User: The target is a cytoplasmic protein from Gammaproteobacteria.

Target sequence: MDRELAEKTSLLALKIGAAMDNNLALIKDGCSEQEFKNYQQATGKVMGELLTSFMNPIYEQHPSLKPKKMGGEYEVDPKIYK

Starting antibody Fv, with heavy and light chains each numbered sequentially: VH: QVQLVQSGAEVKKPGASVKVSCKASGYNTISYAINWVRQAPGQGLEWMGWIHHFLGWTDYAQKVQGRVTMTADTSTSTAYMDLRSLRSDDTAVYYCARTSLFTLSYGMDVWGQGTTVTVSS VL: DIVMTQTPLSLSVTPGQPASISCKSSQSVEDSNGNIELYWYLQKPGQPPQLLIYENSNRFSGVPDRFSGSGSGTDFTLKISRVEAEDVGIYYCMQSGQFPVTFGQGTKVEIK

The two are predicted to dock like this:
């Protein structure tokens, strides 16, 4: 995967991760404790695959794309989370 | 609610080790790093390092490099900070605090209650 | 390491009056996208710190609008438009623009 497409794919994965976290917060506020726990577990599985199957392979091939918060040098533009 | 609950106070002698725990609840821990911040009596805040349990990454402040190990247990949602070769100037309240991994905000939005570690001979 | 210098170190304020706290960084805390990695915390007596302001000027959820952050370059300010009894404690600035994360030395705010 060339760097330009890898960058777009990494930014998409970051957007998906943020969206999953935001949604879990809504579920905590609006659902029973049991329903929250079920979705907390489900969200964790999806996020685990996002990190291991989507994001880490990109950063192994293109280390310059690894976000600063994840131990890399890439400075993510917060506008992607709009 | 979202909370971080830390282990209780510790009294140690110089040369010993201490392991402080930080149990998370009410949120998805895979999306956050845990920072460790300490505060000596009457002093300000000092960042010690951070861990992302799932990614296996840690970063330590230079002052504690070589003496600290930060770990985490996914099954219990608990992070740990192990500080070795304790000295009297390690006497402090030790806080854990979370930071979102998937945003640019490095703000520590939820803090544990703190763990007092006293190192005296 | 980036040194964060707060002034004043102590502030005694009549209730209802404004307060202003300065935080100066030894180097820029801006990232390449222009984001200012500056944060403000309040530590009330006997409590852990709590986040007030993130990324220089954004109030954290639940923080009253009497708190505002501003600044640019290396000079940053936290303002409290009308100090209340519940605002007593020690205020810290923090930077994350460069590793390691560093805090200012704190500003103690008291009611007079």
């Amino acid at each position: 995967m060339d760097r330009e497409l890898a960058e777009k794919t990494s930014l998409l994965a970051l957007k998906i991760g943020a969206a999953m976290d935001n949604n879990l917060a809504l579920i905590k506020d609006g659902c029973s404790e049991q329903e929250f726990k079920n979705y907390q577990q489900a969200t964790g599985k999806v996020m685990g695959e996002l990190l291991t199957s989507f994001m880490n392979p990109i950063y192994e091939q293109h280390p310059s794309l690894k976000p600063k918060k994840m131990g890399g040098e890439y400075e993510v533009d917060p506008k992607i989370y709009k | 609610q979202v909370q971080l609950v830390q282990s209780g106070a510790e009294v140690k002698k110089p040369g010993a080790s201490v392991k402080v725990s930080c149990k998370a609840s009410g949120y998805n821990t895979i999306s956050y790093a845990i920072n460790w911040v300490r505060q000596a009596p009457g002093q300000g805040l000092e960042w010690m390092g951070w861990i992302h349990h799932f990614l296996g990454w840690t970063d330590y402040a230079q002052k504690v490099q070589g003496r600290v190990t930060m770990t985490a247990d996914t099954s219990t949602s608990t992070a740990y900070m192990d500080l070795r070769s304790l000295r009297s100037d390690d006497t402090a309240v030790y806080y854990c605090a979370r930071t979102s991994l998937f945003t640019l905000s490095y703000g520590m939005d939820v803090w544990g209650q703190g763990t007092t570690v006293t190192v005296s001979s | 390491d980036i040194v964060m210098t707060q002034t004043p170190l102590s502030l005694s304020v009549t209730p209802g009056q404004p307060a202003s706290i300065s935080c100066k960084s030894s180097q820029s805390v801006e990232d390449s996208n222009g984001n200012i990695e500056l944060y403000w915390y309040l530590q009330k007596p006997g409590q852990p710190p709590q986040l007030l302001i993130y990324e220089n000027s954004n109030r954290f959820s639940g923080v009253p609008d009497r708190f505002s952050g501003s600044g640019s370059g290396t000079d940053f300010t936290l303002k409290i438009s009308r100090v209340e009894a519940e605002d007593v404690g020690i205020y810290y600035c923090m930077q994350s623009g460069q590793f390691p994360v560093t805090f200012g030395q704190g500003t103690k705010v008291e009611i007079k």

Model: All structures and binding effects here are predicted, not measured.

User: What happens to binding with valine in place of heavy Ile30 and proline in place of heavy Leu104?

Model: Predicted binding improves, making this mutant the incumbent. The shorter valine keeps target Met47 but loses Leu51. Proline rests against target Tyr81, whereas leucine lay along Val76, Asp77 and Pro78. Some contacts with target Lys69 also disappear, so contacts hardly explain the gain, though proline may stiffen CDR-H3.

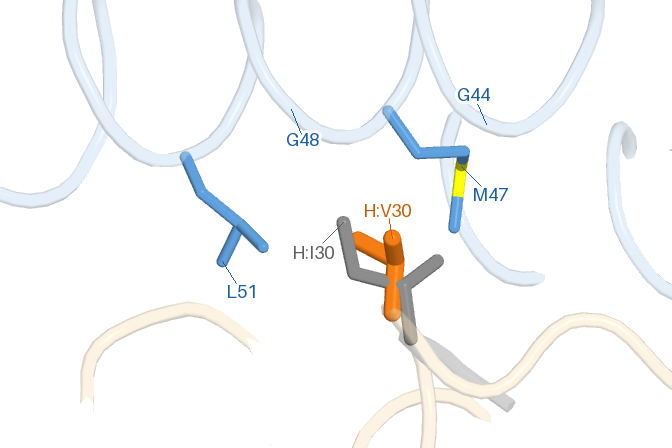
Valine (orange) in place of heavy Ile30 (gray), with target Gly44, Met47, Gly48 and Leu51 in blue. The close-ups each come from a single predicted structure, whose polar contacts are dashed; a bond that most other predictions lack is treated as absent in the text.

User: What is the expected effect of serine in place of heavy Tyr27 and glutamate in place of heavy Trp57?

Model: Little effect is expected, so the incumbent stays. Serine loses a backbone hydrogen bond to target Gln40. Glutamate trades tryptophan's packing against target Lys66 and Met70 for a salt bridge to Lys66. Gains and losses may cancel.

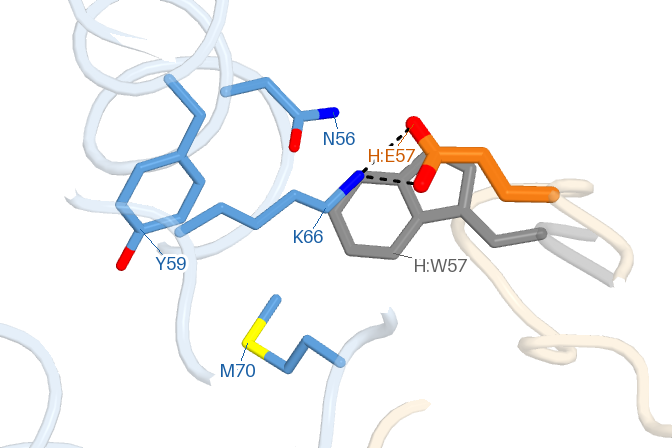
Glutamate in place of heavy Trp57, with target Lys66 and Met70.

User: Suppose the binder carries glutamate in place of heavy Leu101 and phenylalanine in place of heavy Thr103. What follows?

Model: Modelled binding weakens greatly, and the mutant is dropped. Leucine touches target Met70, while threonine meets target Ala18 and bonds through its backbone to Lys69. The mutant cannot be placed reliably, but added charge or bulk may disrupt this close-fitting loop.

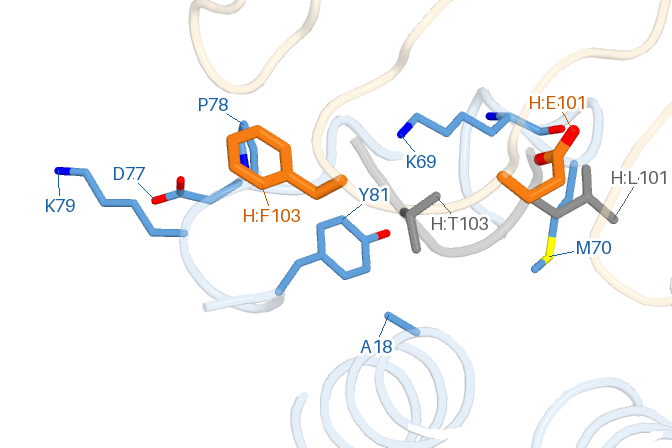
Glutamate and phenylalanine in place of heavy Leu101 and Thr103, overlaid on the incumbent's pose with target Ala18, Lys69 and Met70.

User: What happens with glycine in place of heavy Asn28, valine in place of heavy Ser31 and leucine in place of heavy Phe102?

Model: Predicted binding deteriorates sharply, and the incumbent stands. Asparagine and serine both hydrogen-bond to target Asp21, and phenylalanine fills a largely hydrophobic target pocket formed by Leu14, Gly17, Ala18, Met47, Leu51, Met55 and Met70. The new contacts are uncertain; losing either the polar groups or the ring could be responsible.

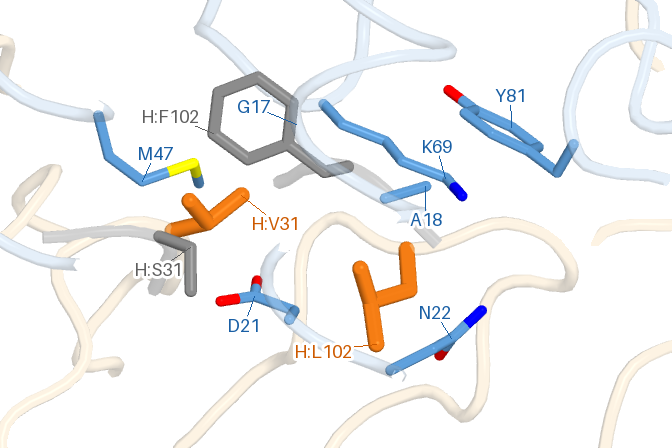
Valine and leucine in place of heavy Ser31 and Phe102, overlaid on the incumbent's pose with target Ala18, Asp21 and Met47.

User: What is expected from alanine in place of heavy His52, histidine in place of heavy Phe102 and proline in place of light Gly97?

Model: They are expected to diminish binding greatly, and none is kept. Heavy His52 and light Gly97 only graze target Leu51 and Lys68, respectively. No dependable arrangement emerges, but a polar histidine plausibly suits the hydrophobic pocket poorly, and proline could also distort CDR-L3.

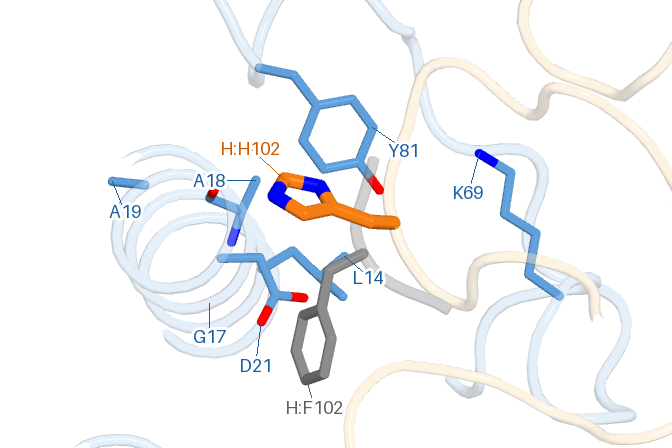
Histidine in place of heavy Phe102, overlaid on the incumbent's pose with target Leu14, Gly17 and Ala18.

User: Suppose there is isoleucine in place of heavy Phe102 and glutamine in place of light Glu37. How does binding respond?

Model: It is predicted to weaken severely, so the incumbent remains. Light Glu37 has no lasting contact with the target, and the mutant's placement is unreliable. Suspicion again falls on the pocket, where a branched hydrophobic side chain may not replace a flat ring, although no mutant changes heavy Phe102 alone.

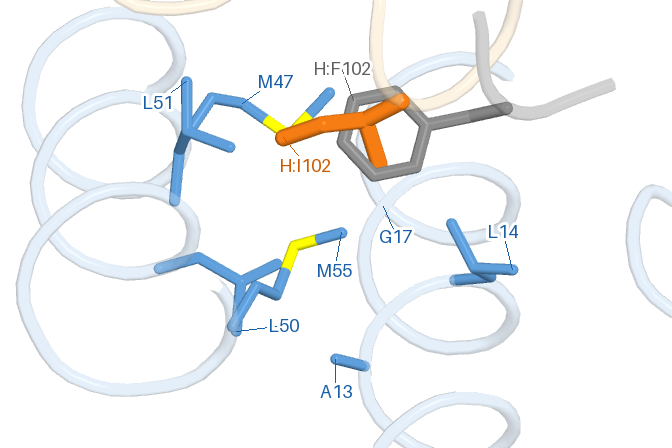
Isoleucine in place of heavy Phe102, with target Leu14, Met47, Leu51 and Met55.

User: What happens with lysine in place of heavy Ser31, asparagine in place of light Ser32 and arginine in place of light Asn33?

Model: Computed binding deteriorates steeply, and the edits are discarded. Heavy Ser31 hydrogen-bonds to target Asp21, and both light residues to target Glu75. Positive charges look attractive beside these acids, but long side chains may not fit where short ones bond. Without a trustworthy structure, that remains an inference.

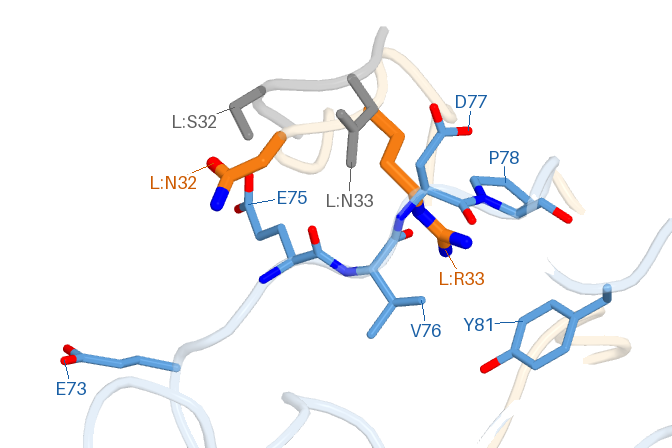
Asparagine and arginine in place of light Ser32 and Asn33, overlaid on the incumbent's pose with target Glu75 and Asp77.

User: What is the expected effect of methionine in place of heavy Leu55?

Model: It is expected to enhance binding, and this mutant becomes the incumbent. Leucine contacts only target Leu51, whereas methionine also reaches Thr52 and Asn56. Its longer, flexible chain probably follows this helix better, outweighing a lost backbone hydrogen bond between heavy Phe102 and target Tyr81.

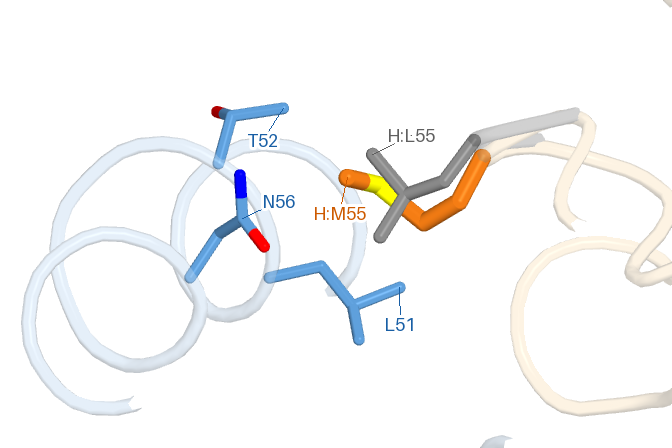
Methionine in place of heavy Leu55, with target Leu51, Thr52 and Asn56.

User: Suppose asparagine appears in place of both heavy Ser100 and heavy Gly107. What then?

Model: Modelled binding improves, and both edits join the incumbent. Serine merely brushes target Lys69, but heavy Asn100 makes a backbone hydrogen bond to it and also bonds to target Asp21, which heavy Ser31 releases. Heavy position 107 makes no stable contact either way, so this polar bridge is the likelier, though unisolated, cause.

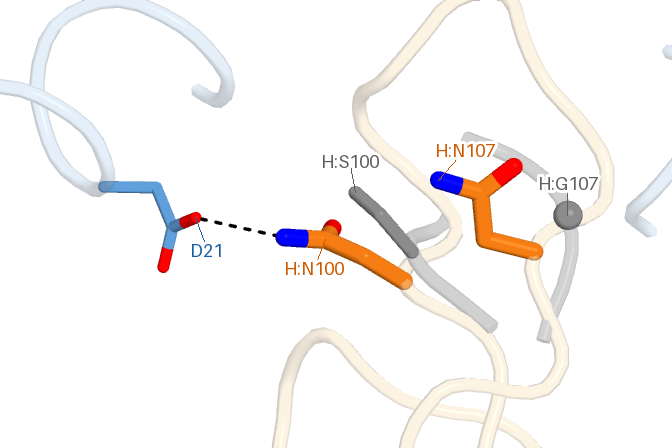
Asparagines in place of heavy Ser100 and Gly107, with target Asp21.

User: What happens with tryptophan in place of heavy Met55, aspartate in place of heavy Trp57 and tyrosine in place of heavy Pro104?

Model: Predicted binding deteriorates greatly, so the incumbent holds. The new tryptophan keeps target Leu51 but exchanges Thr52 and Asn56 for Tyr59 and Met70. Aspartate gives up broad packing for a salt bridge to target Lys66. Tyrosine retains proline's partners, target Pro78 and Tyr81, yet light Asn33 and Asn35 lose contacts nearby, perhaps through crowding. Any of these edits could contribute.

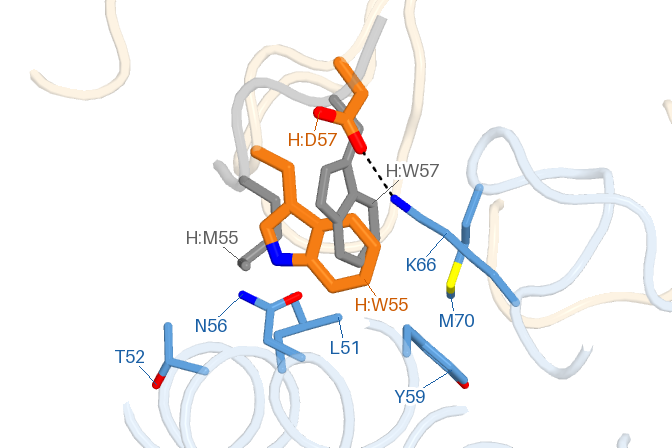
Tryptophan and aspartate in place of heavy Met55 and Trp57, with target Leu51, Tyr59, Lys66 and Met70.

User: What is expected from leucine in place of light Gly97?

Model: Essentially no effect is expected, and the incumbent is unchanged. Both residues make a backbone hydrogen bond to target Lys68, and leucine's side chain adds no packing. Hydrogen bonds gained in CDR-H1 bring no evident benefit.

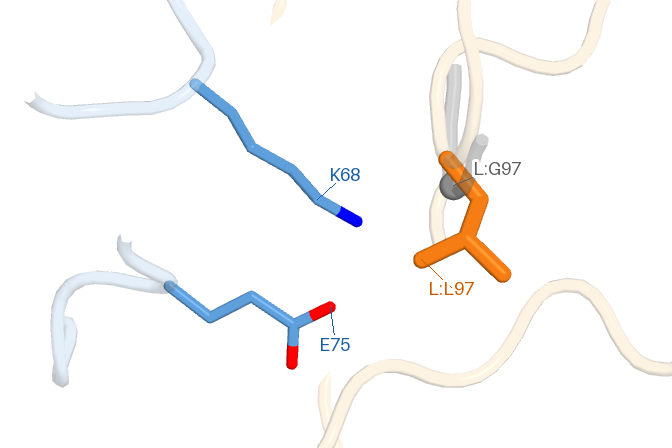
Leucine in place of light Gly97, with target Lys68 and Glu75.

User: Suppose leucine in place of light Gly97 comes with histidine in place of heavy Phe54 and threonine in place of light Asn35. How does that fare?

Model: Binding is predicted to improve, giving a new incumbent. Histidine keeps target Gly48 but loses Thr52, threonine nearly lets go of target Pro78, and leucine preserves the bond to target Lys68. Heavy Tyr27 and Ser31 regain hydrogen bonds to target Gln40 and Asp21, but they do so with leucine alone too. Histidine, threonine or the combination presumably helps, though the contacts do not show how.

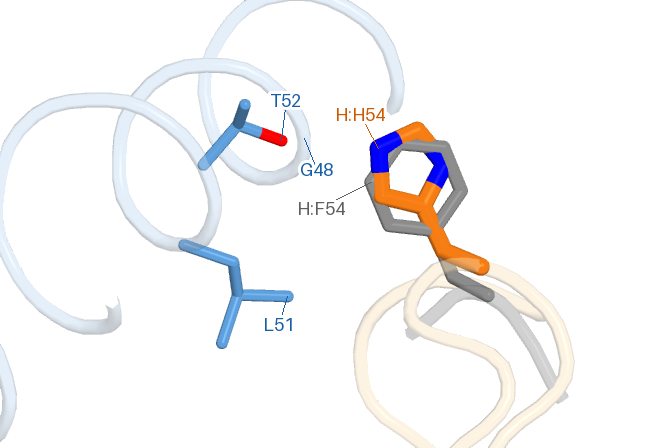
Histidine in place of heavy Phe54, with target Gly48, Leu51 and Thr52.

User: What happens with glutamine in place of heavy Ala33, isoleucine in place of heavy Leu101 and valine in place of light Glu30?

Model: Computed binding stays level, and none carries forward. Glutamine, unlike alanine, hydrogen-bonds to the backbone of target Lys69. Isoleucine keeps target Met70 and swaps Lys69 for Leu51, while light position 30 stays disengaged. Heavy Phe102 loses target Met70, possibly offsetting the new bond.

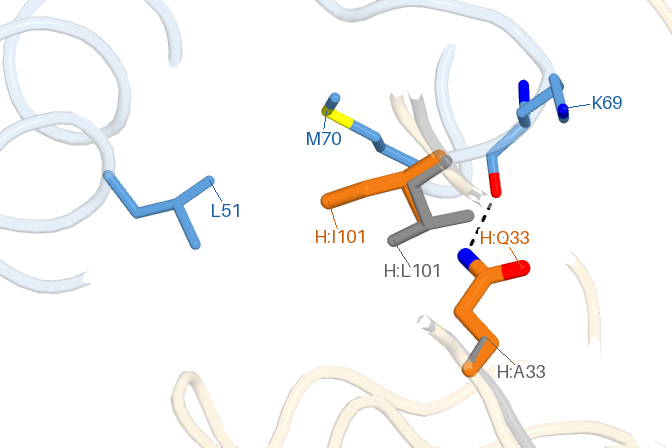
Glutamine and isoleucine in place of heavy Ala33 and Leu101, with target Leu51, Lys69 and Met70.

User: What is the expected effect of glutamine in place of heavy Ala33 with glutamate in place of light Gln98?

Model: No real change is expected, so the incumbent stays. Neither residue at light position 98 engages the target steadily. Glutamine again bonds to target Lys69 while heavy Phe102 loses target Met70, suggesting the same trade.

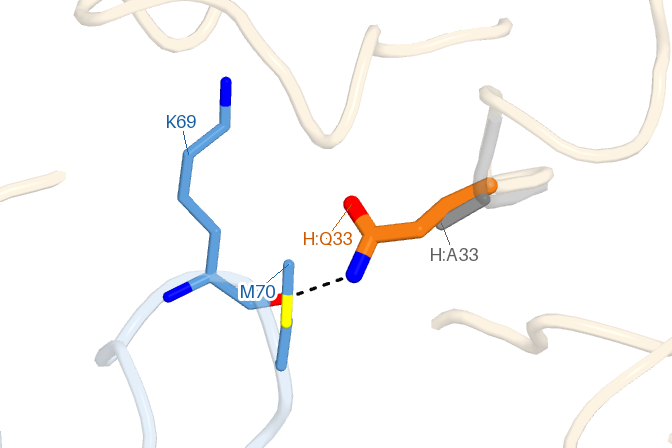
Glutamine in place of heavy Ala33, with target Lys69 and Met70.

User: Suppose the heavy chain has isoleucine in place of Leu101, valine in place of Thr103 and serine in place of Pro104. What happens?

Model: Predicted binding hardly changes, and the incumbent remains. Isoleucine keeps target Met70 but not Lys69. Valine, lacking a hydroxyl, retains only the backbone bond to target Lys69, and serine still meets target Pro78 and Tyr81. These positions seem to tolerate similarly sized replacements, so proline's rigidity appears dispensable here.

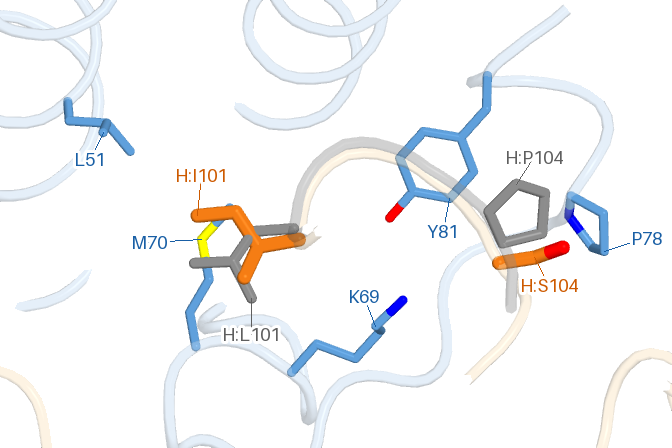
Isoleucine and serine in place of heavy Leu101 and Pro104, with target Met70, Pro78 and Tyr81.

User: Which design is best overall?

Model: The incumbent with heavy Val30, His54, Met55, Asn100, Pro104 and Asn107, plus light Thr35 and Leu97. It is predicted to bind far better than the start, with a confidently modelled interface.

Its sequence: VH: QVQLVQSGAEVKKPGASVKVSCKASGYNTVSYAINWVRQAPGQGLEWMGWIHHHMGWTDYAQKVQGRVTMTADTSTSTAYMDLRSLRSDDTAVYYCARTNLFTPSYNMDVWGQGTTVTVSS VL: DIVMTQTPLSLSVTPGQPASISCKSSQSVEDSNGTIELYWYLQKPGQPPQLLIYENSNRFSGVPDRFSGSGSGTDFTLKISRVEAEDVGIYYCMQSLQFPVTFGQGTKVEIK

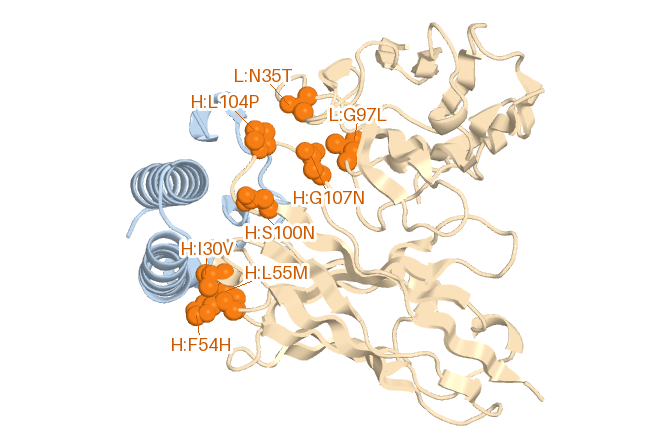
The final complex, target pale blue and binder pale orange, with side chains that differ from the start as orange spheres.

User: What does this target want from a binder?

Model: The predictions favor phenylalanine at heavy 102, filling the hydrophobic pocket between the target's helices. Around it they favor an aliphatic residue at heavy 101 and compact ones at heavy 103 and 104, with CDR-H3 holding target Lys69 through backbone hydrogen bonds. Methionine at heavy 55, along the helix bearing target Leu51, has the clearest individual support. Tryptophan at heavy 57 packs broadly, although one mutant with glutamate there holds level.

Short polar side chains appear to suit the target's acids: heavy Ser31 and Asn100 at target Asp21, and light Ser32 and Asn33 at target Glu75.

The warnings all come from combined edits. The predictions disfavor replacing heavy Phe102, adding charge or large rings beside it, putting long basic residues at heavy 31 and light 33, and pairing tryptophan at heavy 55 with aspartate at heavy 57.